User: The target is a DUF1822 family protein from Cyanophyceae.

Target sequence: MILVVAFTPENDKEMNMLVEVRPTSGQIYLPPNLQLMALDEEGAVLMEAQTRSSNNFIQLQFSGFPGECFTVKVALGNISVSENFVI

Starting antibody Fv: VH: EVQLQQSGTVLARPGTSVKMSCKASGYTFTAYEMHWVKQRPGQGLEWIGSIQPGKGRTNYKQKFKGKAKLTAVTSASTAYMEVNSLTNEDSAVYYCTRPSDQGDLGYWGQGTLVTVSA VL: DIQMTQTTSSLSASLGDRVTIGCRASQDISSELNWYQQKPDGAVRLLIYYANYLESGVPSRFSGSGSGTHFSLTISNLEQEDIGTYFCHQHLFNRITFGSGTKLEIK

Co-folded model of the target and the binder:
């Protein structure tokens, strides 16, 4: 699976984030029950997306202020990977 | 099953405010943004703004800042939009809509008709 | 803001026809374009996402194509239930804009 994280300015004070999970080359669909989450500094879920039976990709878009932190978590069953970001 | 149930038709006078609701079911309310869209009669769709229900963070299209106010009550799984200082230009159908897991607006409420007349 | 242009405001066709509806973006949006159907009663549903992926439950006679700035929606074998207004939509980096719509009528 491929994780894409992109940042763009929304205005003078805010940034837009796009977070996306795609299958690797040669696969059409992500596995079912894959969770993609954006978490705040306290670990609370800000947003999530979840695959069903035939998702080609899943994606989150949200905004925040420079200097804020968030965590991207990708989970499938009991296995998860997390990556921390500063806006 | 994701469902967005919107409040009923509003007949309002110019200069007043209207607050409409969007009750969500079938998903974790705080895990998805709620978006609002305006459609005047015979016109296209116009995005108003969005709210992250858990934190209450809002994002507005510039022309709607100060005009629309988005709130959410998480215990009731309900998003609200208030439109103030009503004029004839505010007569429209207003939709709430939630992103799909691919980021597009995949789930739509049935719309709330607001008619502003003197 | 990214402007979405649908130059054809209305279109009349016969049952069984193949129709194509165009949409143009004012700047490159890659494939981040969606198509919606609005029924005459106002109900809105997603048809196509990411330019050419068919939403679950949408008939296969609907298809999308294009990337960058030029996109199209094609309806093959037009049916009576396809009456409505079709909107393109983009949401790249929370810059959400809709096309003006193309009304489809069956003659």
């Amino acid at each position: 699976m491929i994780l894409v994280v992109a940042f763009t300015p929304e205005n003078d004070k805010e940034m837009n984030m796009l977070v996306e999970v795609r299958p690797t080359s040669g696969q059409i669909y992500l596995p079912p029950n894959l969770q993609l989450m954006a978490l705040d500094e306290e670990g609370a879920v800000l947003m999530e997306a979840q695959t069903r039976s035939s998702n080609n990709f899943i994606q989150l878009q949200f905004s925040g202020f420079p200097g804020e932190c968030f965590t991207v978590k990708v989970a499938l069953g009991n296995i998860s990977v997390s990556e921390n970001f500063v806006i | 099953e994701v469902q967005l149930q919107q409040s009923g038709t509003v007949l309002a006078r110019p200069g007043t405010s209207v607050k409409m609701s969007c009750k969500a079911s079938g998903y974790t309310f705080t895990a998805y943004e709620m978006h609002w869209v305006k459609q005047r009669p015979g016109q296209g769709l116009e995005w108003i703004g969005s709210i992250q229900p858990g934190k209450g963070r809002t994002n507005y299209k510039q022309k709607f800042k100060g005009k629309a106010k988005l709130t959410a009550v998480t215990s009731a799984s309900t998003a609200y939009m208030e439109v103030n200082s009503l004029t004839n230009e505010d007569s429209a159908v207003y939709y709430c809509t939630r992103p799909s897991d691919q980021g597009d607006l995949g789930y739509w409420g049935q719309g709330t008709l607001v008619t502003v007349s003197a | 803001d990214i402007q979405m242009t649908q130059t054809t405001s209305s279109l009349s066709a016969s049952l069984g026809d193949r129709v194509t509806i165009g949409c143009r973006a004012s700047q490159d949006i890659s494939s981040e374009l969606n198509w919606y159907q609005q029924k005459p009663d106002g109900a809105v549903r997603l048809l196509i996402y990411y330019a050419n992926y068919l939403e679950s439950g949408v008939p296969s006679r609907f298809s999308g194509s294009g990337s960058g700035t030029h996109f199209s929606l094609t309806i093959s074998n037009l049916e009576q239930e396809d009456i409505g207004t079709y909107f393109c939509h983009q949401h790249l980096f929370n810059r959400i804009t809709f096309g003006s719509g193309t009304k489809l009528e069956i003659k």

Reply: All the structures and binding effects discussed here are computed predictions, not measurements.

User: Numbering each chain sequentially, what does valine in place of heavy Asp101 do?

Reply: Predicted affinity decreases. This CDR-H3 aspartate lies against target Ala49 and Gln50 and hydrogen-bonds to the Gln50 backbone. Valine keeps the main-chain bond to target Gln59 and reaches Ile58, but loses the Gln50 contacts. Its inability to form a side-chain hydrogen bond probably matters. The starting design remains the reference.

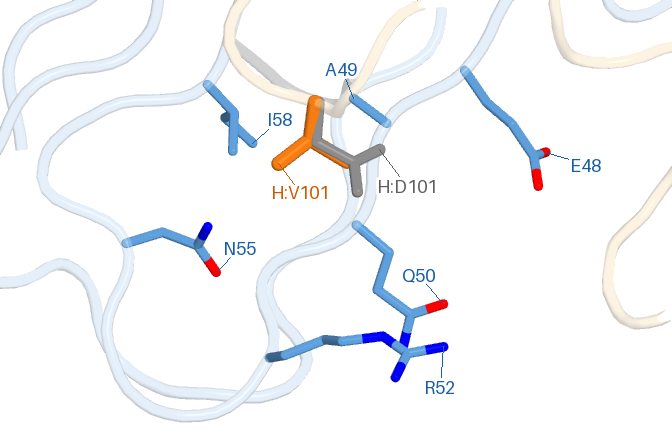
Valine (orange) in place of heavy Asp101 (gray), with target Ala49, Gln50 and Ile58 in blue. The close-ups each come from a single predicted structure, whose polar contacts are dashed; the text follows the consensus of the predictions, so the two can differ.

User: What about glutamine in place of light His91?

Reply: It is predicted to be neutral, so histidine stays. The side-chain hydrogen bonds to target Gln59 and Gln61 disappear, while the bond from this residue's backbone to Gln61 survives. The lost bonds seem to contribute little.

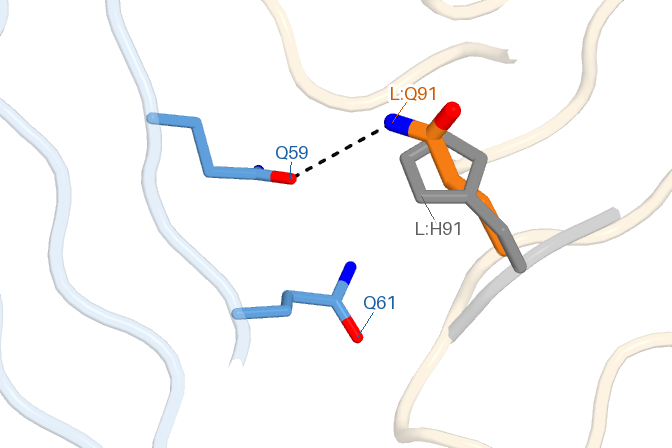
Glutamine in place of light His91, beside target Gln59 and Gln61.

User: And tyrosine in place of light Glu32?

Reply: This variant is predicted to bind better and becomes the reference. The CDR-L1 glutamate hydrogen-bonds to target Gln59 but sits near Glu20, another negative charge. Tyrosine bonds to Glu20 instead. Relief of repulsion plausibly explains the gain, which comes even though light His91 loses a bond to target Gln61.

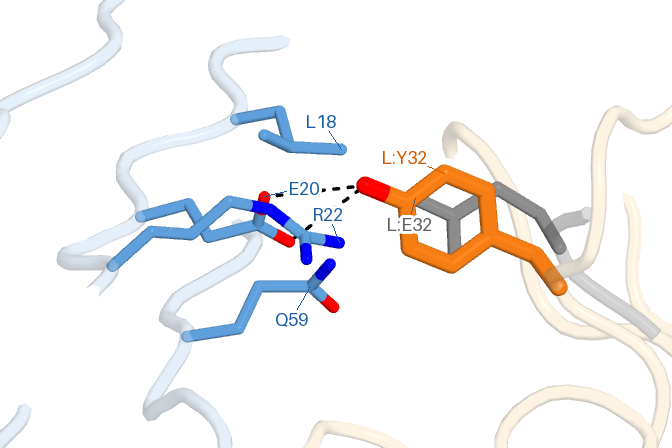
Tyrosine in place of light Glu32, near target Glu20 and Gln59.

User: Suppose a variant has valine in place of heavy Ala31, tyrosine in place of heavy Gln102, aspartate in place of light Tyr50 and alanine in place of light Asn94?

Reply: It is far less likely to bind, by the model, and is set aside. Valine adds contact with target Val45 and Met47, and tyrosine bonds to target Asn55. Aspartate forms a salt bridge with target Arg22, giving up the ring that lay against it. Light residues 93 and 94 both lose hydrogen bonds to target Asn16. The losses may outweigh the new contacts, but no single replacement can be blamed.

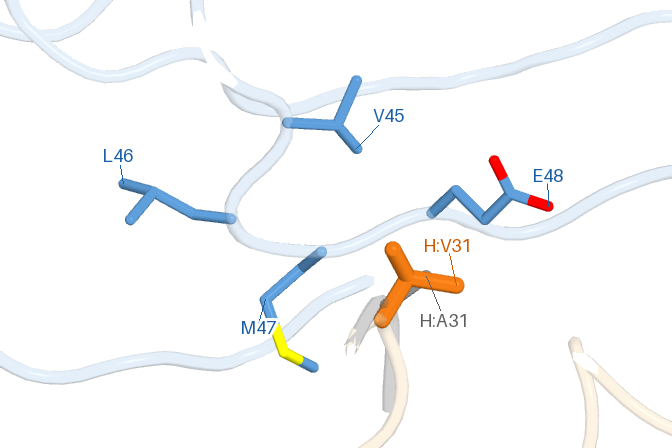
Valine in place of heavy Ala31, alongside target Val45 through Glu48.

User: How does arginine in place of light Tyr32 fare?

Reply: Predicted affinity is about unchanged, and tyrosine stays. Arginine only grazes target Leu18, the bond to target Glu20 goes, and light Tyr50 parts from target Arg22. Elsewhere, heavy Asp101 gains a salt bridge with target Arg52, which may compensate.

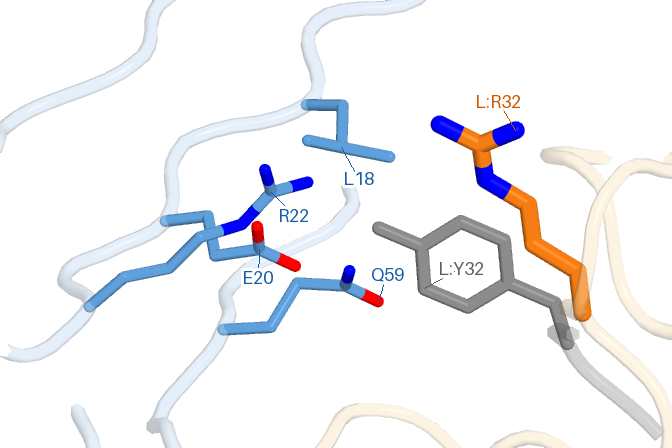
Arginine in place of light Tyr32, near target Leu18, Glu20 and Arg22.

User: What happens with lysine in place of light Tyr49?

Reply: It is predicted to be strongly deleterious, so the reference stands. This framework tyrosine only brushes target Asn56, and lysine makes no lasting contact. Heavy Asp101 loses its packing against target Gln50, while heavy Gln102 gains a bond to the backbone of target Phe57. These small shifts do not explain so large a drop.

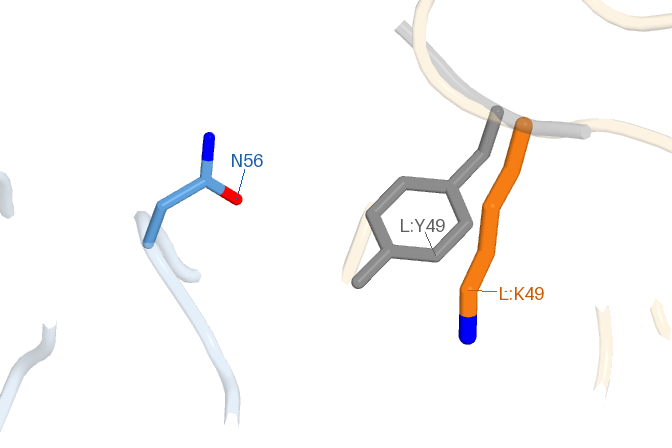
Lysine in place of light Tyr49, with target Asn56.

User: And serine in place of heavy Lys55?

Reply: The variant is about as likely to bind, by the model. The CDR-H2 lysine forms a salt bridge with target Asp40 and rests on Leu46, whereas the short serine holds neither. Lysine is retained, though its contacts appear dispensable.

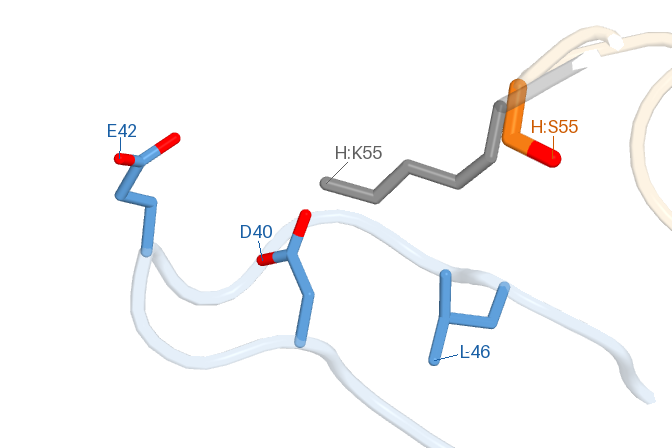
Serine in place of heavy Lys55, with target Asp40, Glu42 and Leu46.

User: What about histidine in place of heavy Gly103, phenylalanine in place of heavy Tyr107, tryptophan in place of light Tyr32 and leucine in place of light Tyr49?

Reply: Predicted affinity decreases sharply, and none is kept. In the reference, light Tyr32 bonds to target Glu20, while the others lightly touch target Gln59, Arg52 and Asn56. The variant cannot be placed reliably on the target, so its contacts offer no explanation.

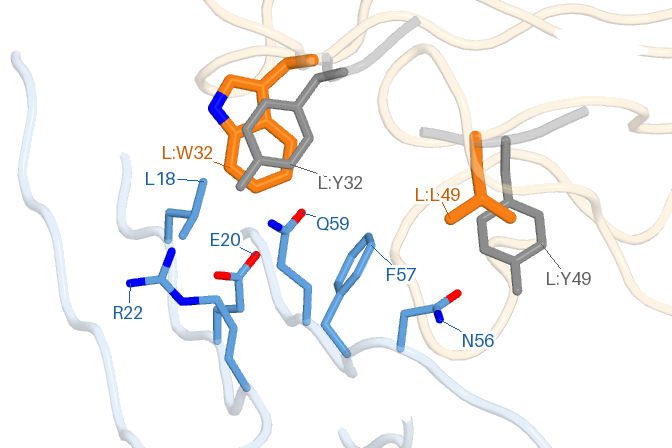
Tryptophan in place of light Tyr32 and leucine in place of light Tyr49, with target Glu20, Asn56 and Phe57.

User: What does phenylalanine in place of light Tyr32 do?

Reply: This replacement is predicted to be neutral, leaving tyrosine in place. Lacking the hydroxyl, the ring loses the bond to target Glu20 and settles against Leu18. Since phenylalanine and arginine both roughly match tyrosine, the earlier gain probably owes more to removing glutamate than to that hydrogen bond.

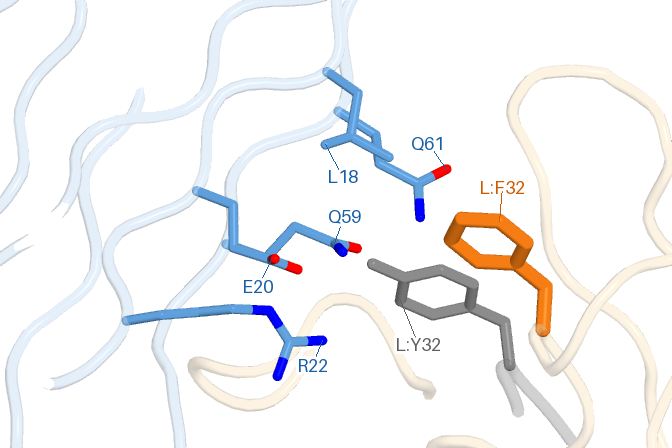
Phenylalanine in place of light Tyr32, near target Leu18 and Glu20.

User: How about asparagine in place of heavy Glu33, glutamine in place of heavy Asp101, methionine in place of light Tyr32 and tyrosine in place of light His91?

Reply: Together they are predicted to diminish binding greatly, and the reference holds. The original residues engage a broad stretch of the target, including Met47, Gln50, Glu20 and Gln61. No dependable bound arrangement emerges for the variant, so the cause stays unresolved.

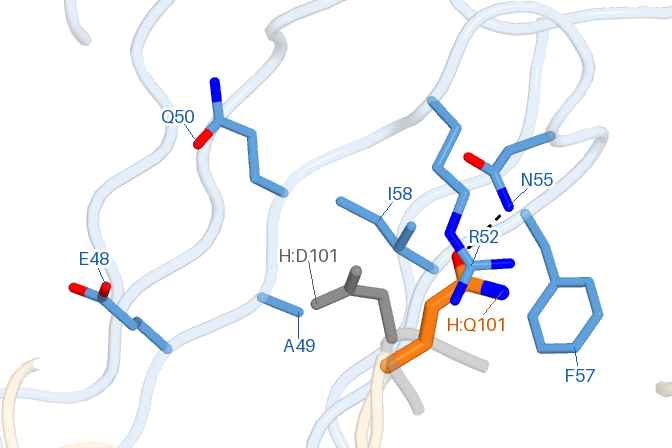
Glutamine in place of heavy Asp101, with target Ala49, Gln50 and Arg52.

User: And tyrosine in place of light Phe93?

Reply: The variant is predicted to bind about equally well and is not adopted. Tyrosine still rests on target Thr8 and keeps its backbone bonds to Asn16 and Gln61, but loses packing against Asn16 and Leu18. The added hydroxyl finds no evident partner.

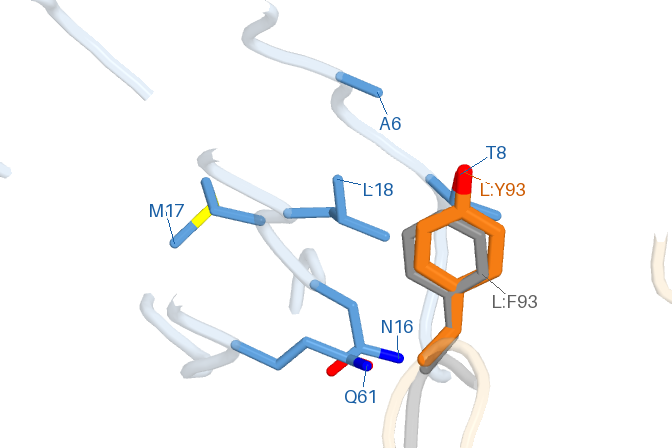
Tyrosine in place of light Phe93, among target Thr8, Asn16 and Leu18.

User: What comes of glycine in place of heavy Thr30, lysine in place of heavy Tyr32, tyrosine in place of heavy Gln102 and arginine in place of light His91?

Reply: This combination is predicted to bind worse and is dropped. Lysine keeps the bond to the backbone of target Glu48 but lacks the ring's packing there. The new tyrosine adds contacts with target Asn55, arginine preserves those with target Gln61, and position 30 stays peripheral. The lost packing may contribute, but this variant does not isolate it.

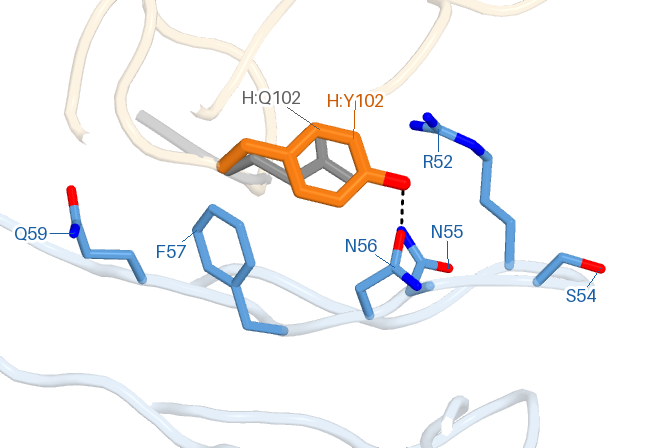
Tyrosine in place of heavy Gln102, beside target Asn55 and Phe57.

User: What about methionine in place of light Arg95?

Reply: Predicted affinity holds roughly steady, and arginine stays. It only skims target Glu10 in the reference, and methionine has no stable contact, so there seems little to lose.

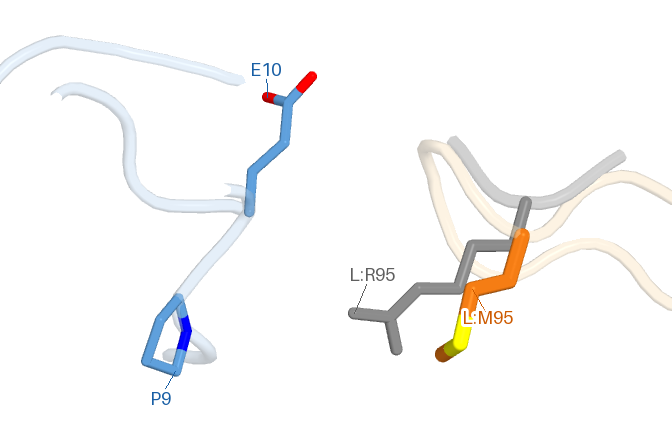
Methionine in place of light Arg95, with target Pro9 and Glu10.

User: How does leucine in place of heavy Ala31 fare?

Reply: It is predicted to boost binding and joins the reference. Leucine preserves this CDR-H1 position's main-chain bond and packing with target Glu48 while reaching target Val45, a plausible hydrophobic gain. Light Asn94 also picks up contacts with target Gln61 and Phe62, so the benefit may not be wholly local.

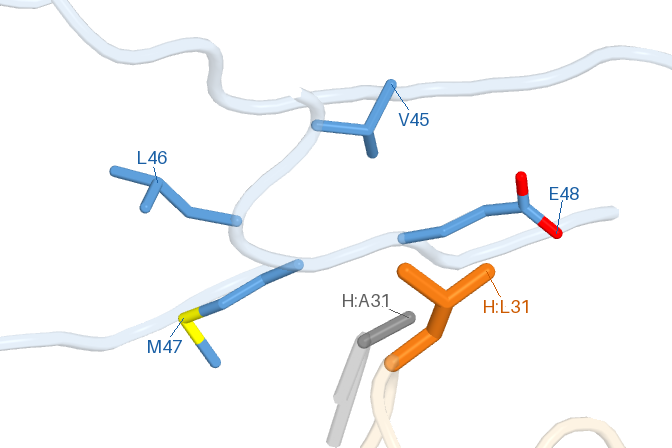
Leucine in place of heavy Ala31, beside target Val45 and Glu48.

User: And glutamine in place of both heavy Glu33 and Gly54, with glycine in place of both light Leu92 and Asn94?

Reply: Predicted affinity increases, making this the reference. Heavy Gln33 still lies against target Met47 and adds a hydrogen bond to the backbone of target Gln61, which an amide can donate and a carboxylate cannot. The other new residues make only glancing contact. The bonds from light Asn94 to target Gln61 and Phe62 go, as does light Phe93's hold on target Asn16. The new bond may help, but the credit belongs to the whole set.

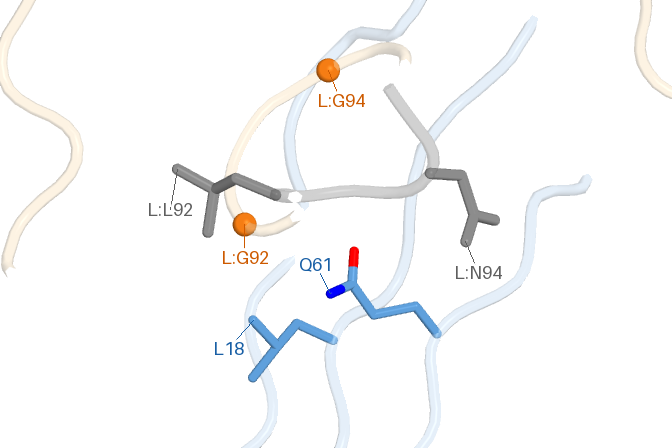
Glycine in place of light Leu92 and Asn94, near target Leu18 and Gln61, with the old binder overlaid on the new pose.

User: Which design is best overall?

Reply: The current reference, which is predicted to bind far better than the start, with a confidently modelled interface. It carries heavy Leu31, Gln33 and Gln54, and light Tyr32, Gly92 and Gly94.

Its sequence: VH: EVQLQQSGTVLARPGTSVKMSCKASGYTFTLYQMHWVKQRPGQGLEWIGSIQPQKGRTNYKQKFKGKAKLTAVTSASTAYMEVNSLTNEDSAVYYCTRPSDQGDLGYWGQGTLVTVSA VL: DIQMTQTTSSLSASLGDRVTIGCRASQDISSYLNWYQQKPDGAVRLLIYYANYLESGVPSRFSGSGSGTHFSLTISNLEQEDIGTYFCHQHGFGRITFGSGTKLEIK

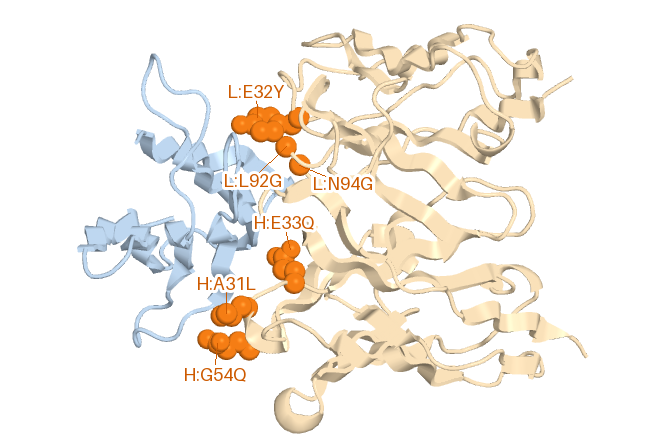
The whole final complex, with the target pale blue, the binder pale orange and side chains that differ from the start as orange spheres.

User: What does this target want from a binder?

Reply: The predictions favor hydrogen bonds to the backbone of its strands, with packing alongside. On the heavy chain, that means hydrophobic leucine at 31, by target Val45 and Glu48, and aspartate at 101, by target Gln50 and Gln59. Glutamine at heavy 33 fits this pattern, though it is supported only in combination.

On the light chain, position 32 accepts tyrosine, phenylalanine or arginine near target Glu20. Light tyrosines 49, 50 and 53 gather around target Phe57, and either phenylalanine or tyrosine at light 93 covers target Thr8. Heavy 55 and light 91 and 95 each tolerate the single replacement tried.

The predictions argue against a negative charge facing target Glu20, valine at heavy 101 and especially lysine at light 49. They also mostly disfavor replacing several established contact residues at once, even when new bonds appear.